# Mutating a minibinder against a YhcH/YjgK/YiaL family protein

The target is a YhcH/YjgK/YiaL family protein from Schaedlerella, or possibly one domain of it: MIIDNLKNFSLYEKMDPLFKAAFDFLRSLEGRDLSEGKYSILNDEVYANLFSYDTMEPEKLKYEYHRKYADIHYIRKGEECIYWSRPGIQQPDDYNAETDVGFLTDICGTAIPVREGDVVVLFPEDVHKPKCIRLDSCRVEKVVIKVRLEE

The starting design is a 90-residue minibinder: GEELRRLINRLIELKEMLREALENLAAFAVVAAAQEEQGQQAQGEEEQEQQEEQEQQNNERMFMYRFQIFILRREIREIRREIMEVIAHQ

Structure prediction before any mutation:
């Protein structure tokens, strides 16, 4: 897991054109008011979901992981905590290949504060719990870009 | 054919690169864990700042290894797809 400002990802953009396409999309959103929904960036290899939610107490949310796509999280408005645990945790027992998501219980992770303008990159096996309250419950407008690894 | 042989040789090369990247990640993870365990005894503001910098550098290096592994895994997937296409059109 890494968190930084969008301007600081130039090394990864040079290494991978799919990540470059994802970051170019995020830069293109500046000053625009796109509606919620799914946006294809490069067919099914790179796509974005724009959505919103109210943050909740961490105890009411589940840790999740993926297998087919990496995640790029970008907060347009609001703030949250994403709880994260190191890769290599075993026994995911609830993975759905159609949705590319599995859920885990009994994870002890680290709370990572994520604010407006922050970019978070998670690889498929990163165990994370997003949408958690940082200070007080607030409305979050988020972009999640999926970058394909496997089918 | 000659195209299939080229693709299979490239797949073998990518798998070797992936194995080496996984070994490098595993080796670095051991070093990073040892440094973080030693740093839990840090006392005072200056020592805590040095420990926080080390942990950030370790996290950035871990991320770079994982990024390389991610790219290699995707390249392997794409080469396997190309091989299957060549076999289907022989």
């Amino acid at each position: 897991m890494i968190i930084d400002n969008l301007k600081n990802f130039s090394l990864y953009e040079k290494m991978d054109p799919l990540f470059k396409a994802a970051f170019d999309f995020l830069r293109s959103l500046e000053g625009r008011d796109l509606s919620e929904g799914k946006y294809s960036i490069l067919n099914d290899e790179v796509y974005a979901n724009l959505f919103s939610y109210d943050t909740m107490e961490p105890e009411k949310l589940k840790y999740e992981y993926h297998r087919k796509y990496a995640d790029i999280h970008y907060i347009r408005k609001g703030e949250e905590c994403i709880y994260w645990s190191r890769p290599g945790i075993q026994q995911p027992d609830d993975y759905n290949a159609e949705t590319d998501v599995g859920f885990l219980t009994d994870i002890c992770g680290t709370a990572i504060p994520v604010r407006e303008g922050d970019v978070v990159v998670l690889f498929p096996e990163d165990v994370h719990k997003p949408k958690c309250i940082r200070l007080d419950s607030c409305r979050v407008e988020k972009v999640v870009i999926k970058v394909r690894l496997e089918e | 054919g000659e195209e299939l042989r080229r693709l299979i040789n490239r797949l073998i090369e990518l798998k070797e690169m992936l194995r080496e990247a996984l070994e490098n990640l595993a080796a670095f993870a051991v070093v990073a864990a040892a440094q973080e365990e030693q740093g839990q005894q840090a006392q005072g503001e200056e020592e805590q700042e040095q420990q926080e910098e080390q942990e950030q550098q370790n996290n950035e290096r871990m991320f770079m290894y994982r990024f390389q592994i991610f790219i290699l895994r995707r390249e392997i997937r794409e080469i396997r797809r190309e091989i299957m296409e060549v076999i289907a059109h022989q």

The site is a hydrophobic patch that includes target I2, Y12, M15, F19, F123 and L149, bordered by acidic residues such as D16, E125 and D126. The binder's second helix lays F63, M64, F67, F70 and I71 across the patch, while its arginines reach the acids.

Nothing here is measured in a lab: structures and outcomes alike are computer predictions. Each round mutates the reference, meaning the best design so far.

## Round 1: E78R

Q: Does E78R make this a weaker binder?

A: Not weaker; it is predicted to be stronger, in fact. Binder E78, on helix 2, sits near target E45, another negative charge. Arginine finds no lasting partner, so the benefit probably comes from removing that repulsion. E78R joins the reference.

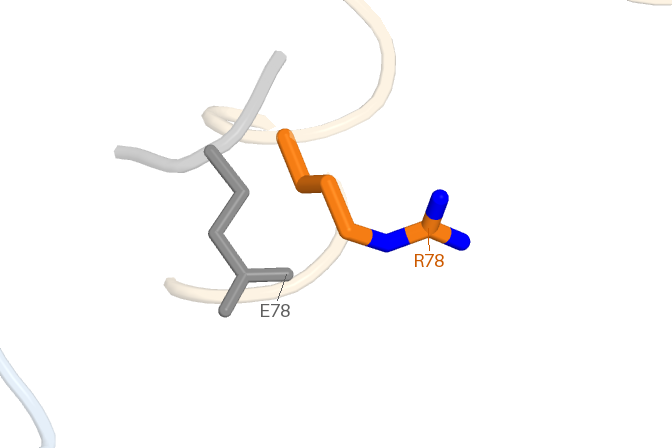
E78R, with the old side chain gray and the new one orange; target residues, blue in other close-ups, are too distant to appear. These views use one predicted model apiece and draw its polar contacts as dashes; the text counts only contacts that most of the models share.

## Round 2: I71T

Q: Evaluate I71T: better binder, worse binder, or equivalent?

A: Far worse, by prediction. Both side chains rest against target D16 from helix 2, so the contacts explain little. The smaller, more polar threonine may cover the patch's edge less well. I71 stays.

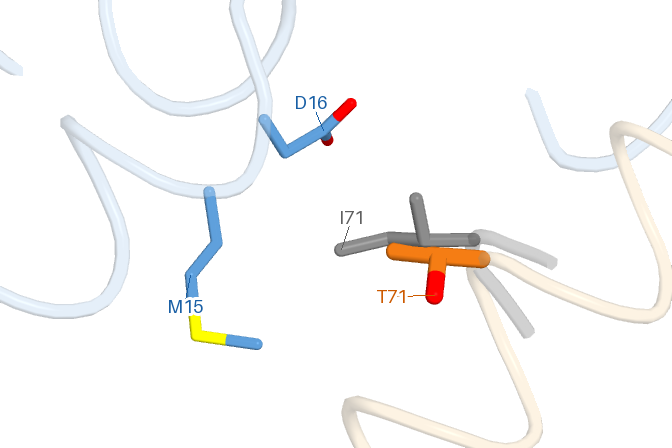
I71T beside target M15 and D16.

## Round 3: E60V

Q: Say we engineer E60V into the binder. Gain, loss, or no real change?

A: A large predicted loss. On helix 2, glutamate grazes target I2, and valine grazes I2 and Y12. Elsewhere, binder N59 and R74 lose hydrogen bonds to the backbone of target M1 and R148, which may outweigh the extra packing at binder F67 and F70. The mutation is dropped.

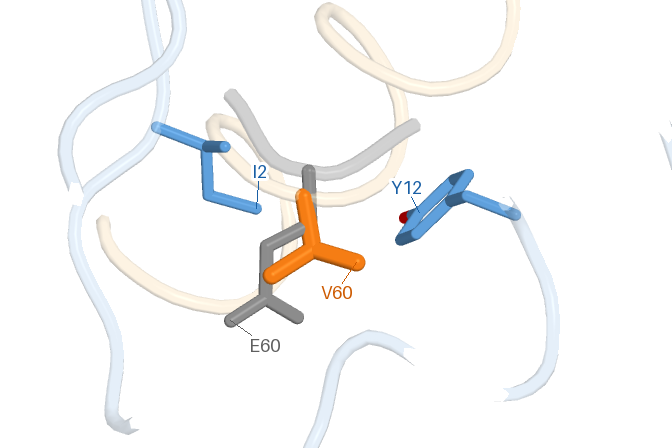
E60V beside target I2 and Y12.

## Round 4: E60R

Q: Might E60R weaken binding?

A: No, the model expects stronger binding. Like valine, arginine only brushes target I2 and Y12, but both backbone hydrogen bonds survive. Binder R66 also gains a salt bridge to target E125, and binder F67 and F70 add contacts. A positive charge plausibly suits the acidic border. E60R is carried forward.

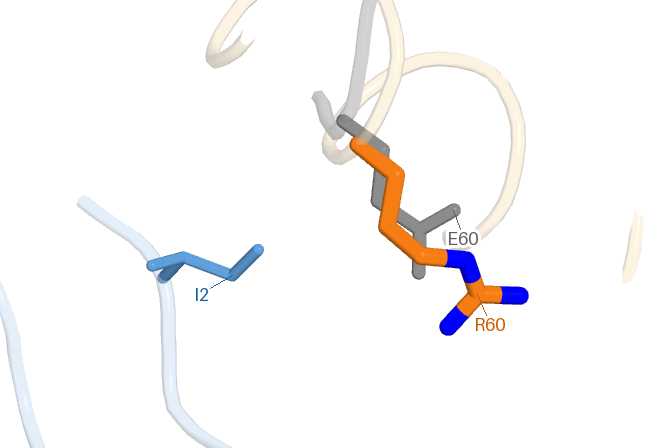
E60R beside target I2.

## Round 5: F63E+R77Q

Q: Is F63E+R77Q better, worse, or equivalent?

A: Much worse in the prediction. On helix 2, F63 nestles among target M1, I2, Y12, V121 and F123, whereas glutamate reaches only I2. Binder Q77 still touches target E150 but loses arginine's salt bridge to it and contact with L149. A charge in a hydrophobic pocket is the likelier culprit, though neither mutation is tested alone. The pair is dropped.

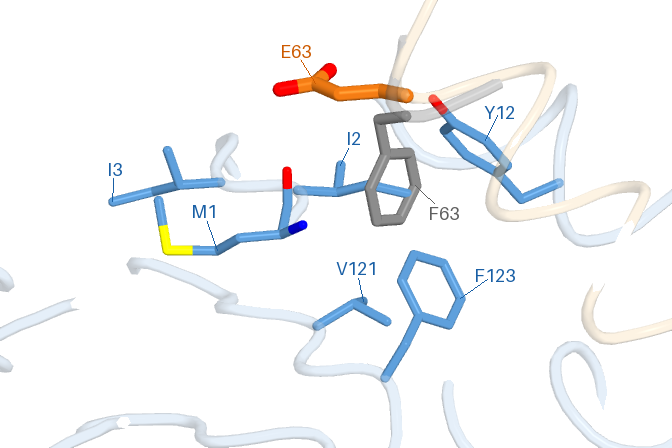
F63E among target M1, I2, I3, Y12, V121 and F123.

## Round 6: M64G+F67Y

Q: Suppose we introduce M64G+F67Y. Gain, loss, or no real change?

A: A large computed loss. In the reference, these helix 2 residues together cover target L11, Y12, M15, D16, F19 and F123. The mutant cannot be placed reliably on the target, so its contacts are unknown. Glycine removes a side chain and can loosen a helix, while tyrosine brings a hydroxyl to a greasy surface; either could be responsible. The reference stands.

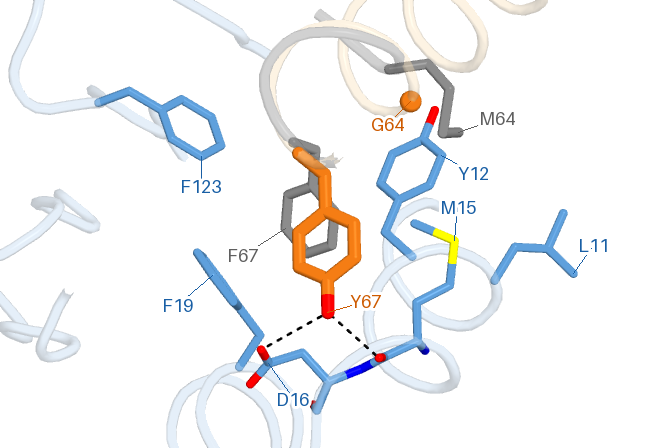
M64G+F67Y with target L11, Y12, M15, D16, F19 and F123.

## Round 7: F70Y

Q: Would F70Y give a weaker binder?

A: Not weaker, just about equivalent in the model. Tyrosine on helix 2 keeps phenylalanine's contacts with target F123, P124 and L149 but loses F19, A70 and V147. Polar contacts shift too, and a new salt bridge from binder R60 to target D4 may help compensate. F70 stays.

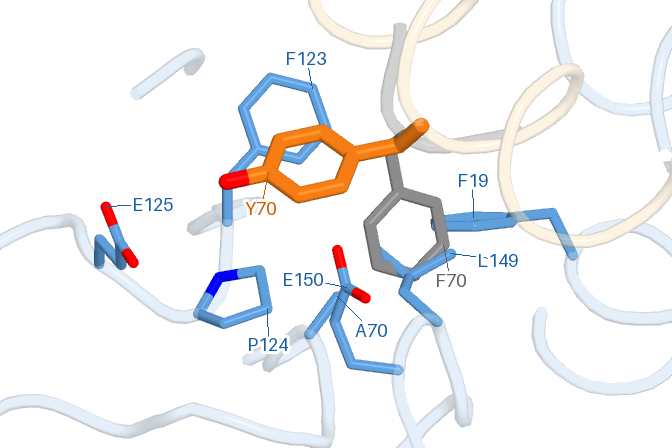
F70Y with target F19, A70, F123, P124, E125, L149 and E150.

## Round 8: Q68G

Q: Evaluate Q68G: better, worse, or equivalent?

A: Predicted binding is far worse. Binder Q68 only skims target M15, and glycine makes no stable contact. So small a difference hardly explains the result; glycine's flexibility may instead destabilize helix 2 in the middle of the interface. Q68 stays.

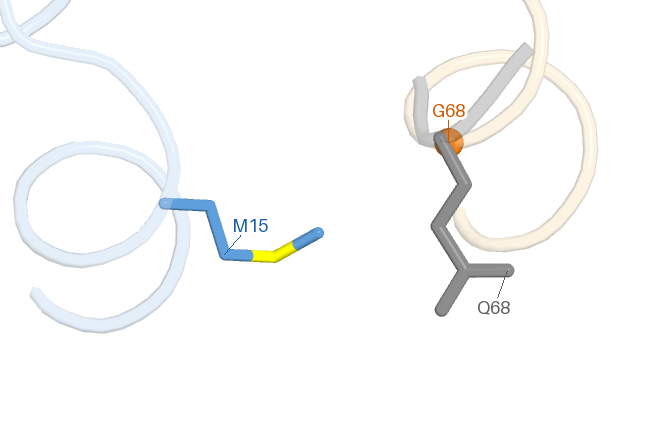
Q68G near target M15.

## Round 9: F67L+R77Q

Q: Say we build in F67L+R77Q. Gain, loss, or no real change?

A: A predicted gain. On helix 2, leucine keeps phenylalanine's contacts with target M15, F19 and F123 while giving up Y12 and D16. Binder Q77 again touches target E150, without the salt bridge or the L149 contact.

Elsewhere, binder Q56 gains a hydrogen bond to the backbone of target I3 and binder R60 pairs with target D4, while binder N59 and M64 let go of target M1 and L11. The helix may settle more comfortably, but neither mutation can take the credit alone. Both enter the reference.

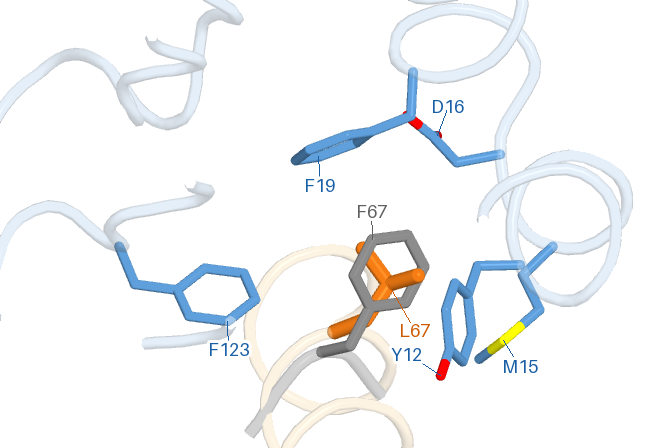
F67L with target Y12, M15, D16, F19 and F123.

## Round 10: L25R

Q: Does L25R weaken the binder?

A: No, predicted binding is about the same. Position 25 lies on helix 1, where neither leucine nor arginine holds a contact with the target, which probably explains the indifference. L25 stays.

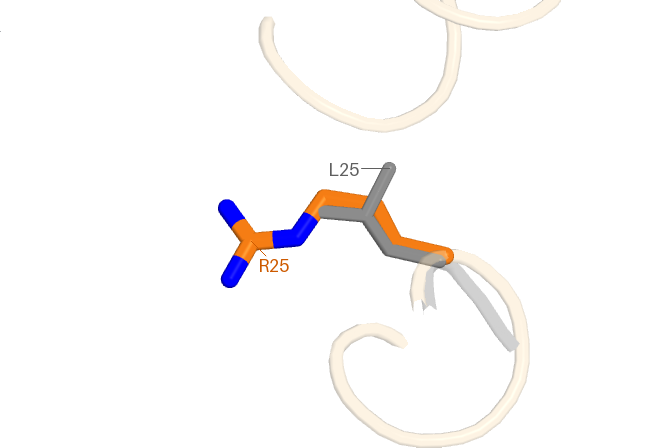
L25R, with no target residue close enough to draw.

## Round 11: L25R+A29R

Q: How does L25R+A29R rate: better, worse, or equivalent?

A: Worse, the model predicts. Neither helix 1 position engages the target before or after, so the contacts offer no explanation. Since L25R alone is neutral, suspicion falls on A29R or on the pairing of two positive charges a turn apart. Neither is kept.

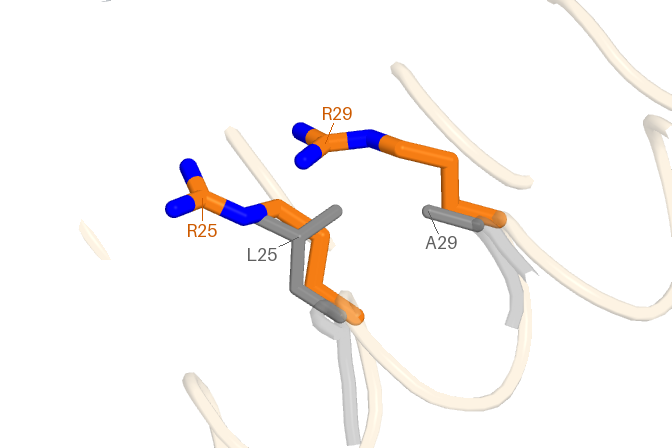
L25R+A29R, with no target residue within drawing range.

## Round 12: A29R+I71T

Q: Suppose we make A29R+I71T. Gain, loss, or no real change?

A: A predicted loss. On helix 1, A29 has no target partner, but arginine lands near the similarly charged target R86. Binder T71 trades isoleucine's packing against target M15 and D16 for a hydrogen bond to D16. Repulsion and lost hydrophobic cover could each contribute. The reference is unchanged.

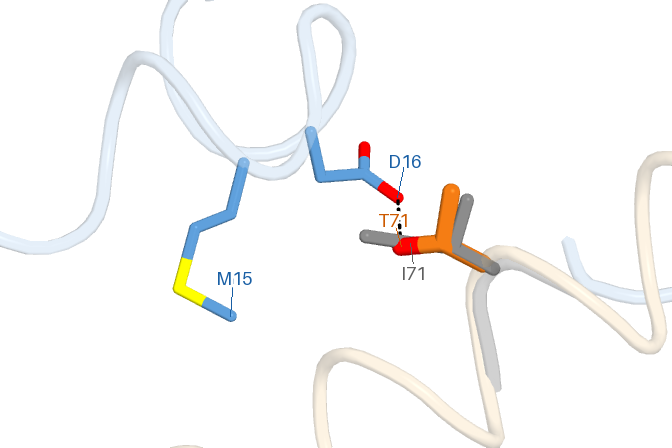
I71T next to target M15 and D16.

## Round 13: Q35H

Q: Is the binder any weaker with Q35H?

A: Not weaker, just equivalent by prediction. Neither glutamine nor histidine at this helix 1 position touches the target consistently, so the swap seems to have little to act on. Q35 stays.

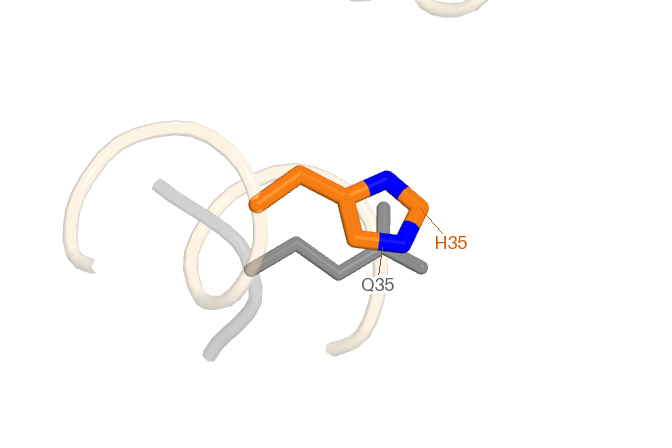
Q35H, with no target residue near enough to show.

## Round 14: L25R+N59M

Q: Evaluate L25R+N59M: better, worse, or equivalent?

A: Equivalent, as computed. Binder position 25 still has no partner. On helix 2, methionine turns asparagine's glancing touch on target I2 into real packing, but binder Q56 loses its hydrogen bond to target I3, perhaps offsetting that. The pair is not adopted.

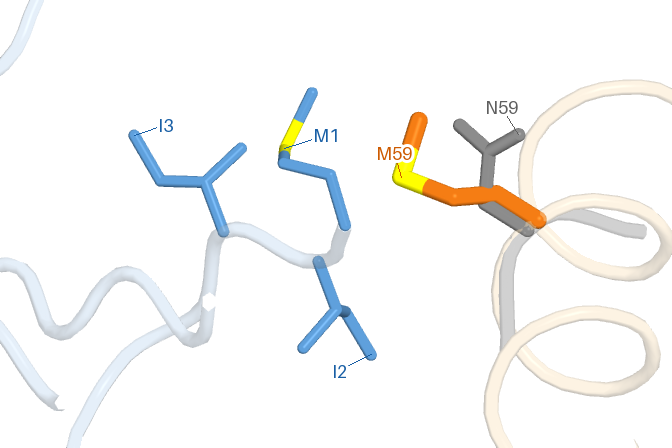
N59M with target M1, I2 and I3.

## Round 15: N59M

Q: Say we engineer in N59M alone. Gain, loss, or no real change?

A: No real change in predicted binding. Methionine lies against target I2 and I3, where asparagine only brushes I2. Extra packing at this edge of the site apparently adds little. N59 stays.

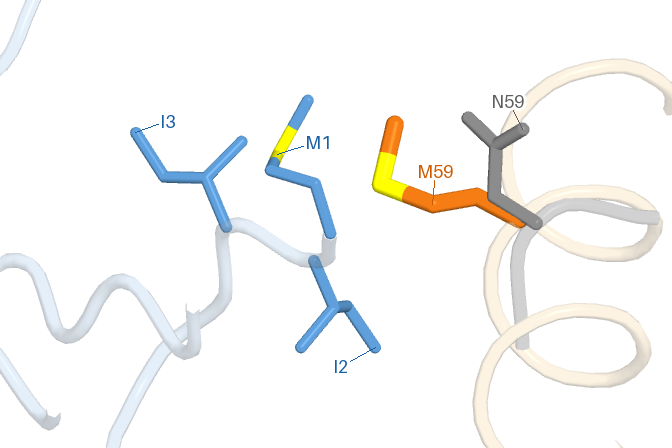
N59M on its own, beside target M1, I2 and I3.

## The resulting design

The best design comes from round 9 and carries E60R+F67L+R77Q+E78R. It is predicted to bind far better than the start, with a confidently modelled interface.

Its sequence is: GEELRRLINRLIELKEMLREALENLAAFAVVAAAQEEQGQQAQGEEEQEQQEEQEQQNNRRMFMYRLQIFILRREIQRIRREIMEVIAHQ

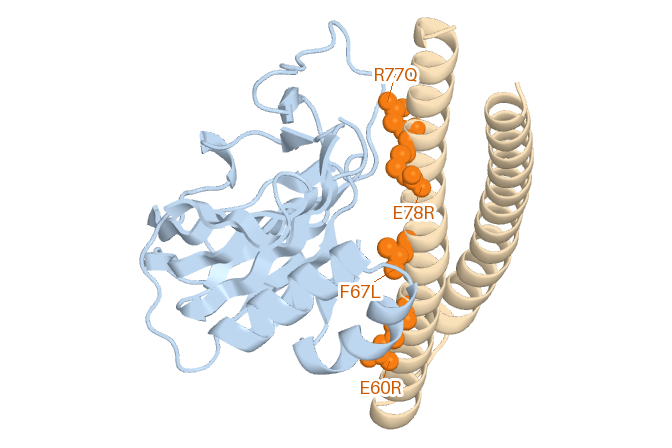
The whole final complex, with the target pale blue, the binder pale orange and the mutated side chains as orange spheres.

## What this target wants

The predictions favor a hydrophobic stripe along binder helix 2. F63 meets target I2, Y12, V121 and F123, and F70 fills the region around target F19, P124 and L149, with binder M64, L67 and I71 completing the surface. Tyrosine is tolerated at 70, and leucine serves at 67, at least alongside Q77.

Around that stripe, they favor arginines facing the target's acids: binder R60 with D4, R66 with E125 and D126, R73 with E125, R74 with D16, and R81 with E151. Arginine also beats glutamate at binder position 78, though position 77 can do without a salt bridge.

The predictions disfavor threonine at 71, valine at 60 and glycine at 68. F63E, M64G, F67Y and A29R also warrant caution, although each is seen only in a pair. Swaps at binder positions 25, 35 and 59 bring no predicted benefit, so the priority is a sturdy helix with a hydrophobic center and a positively charged rim.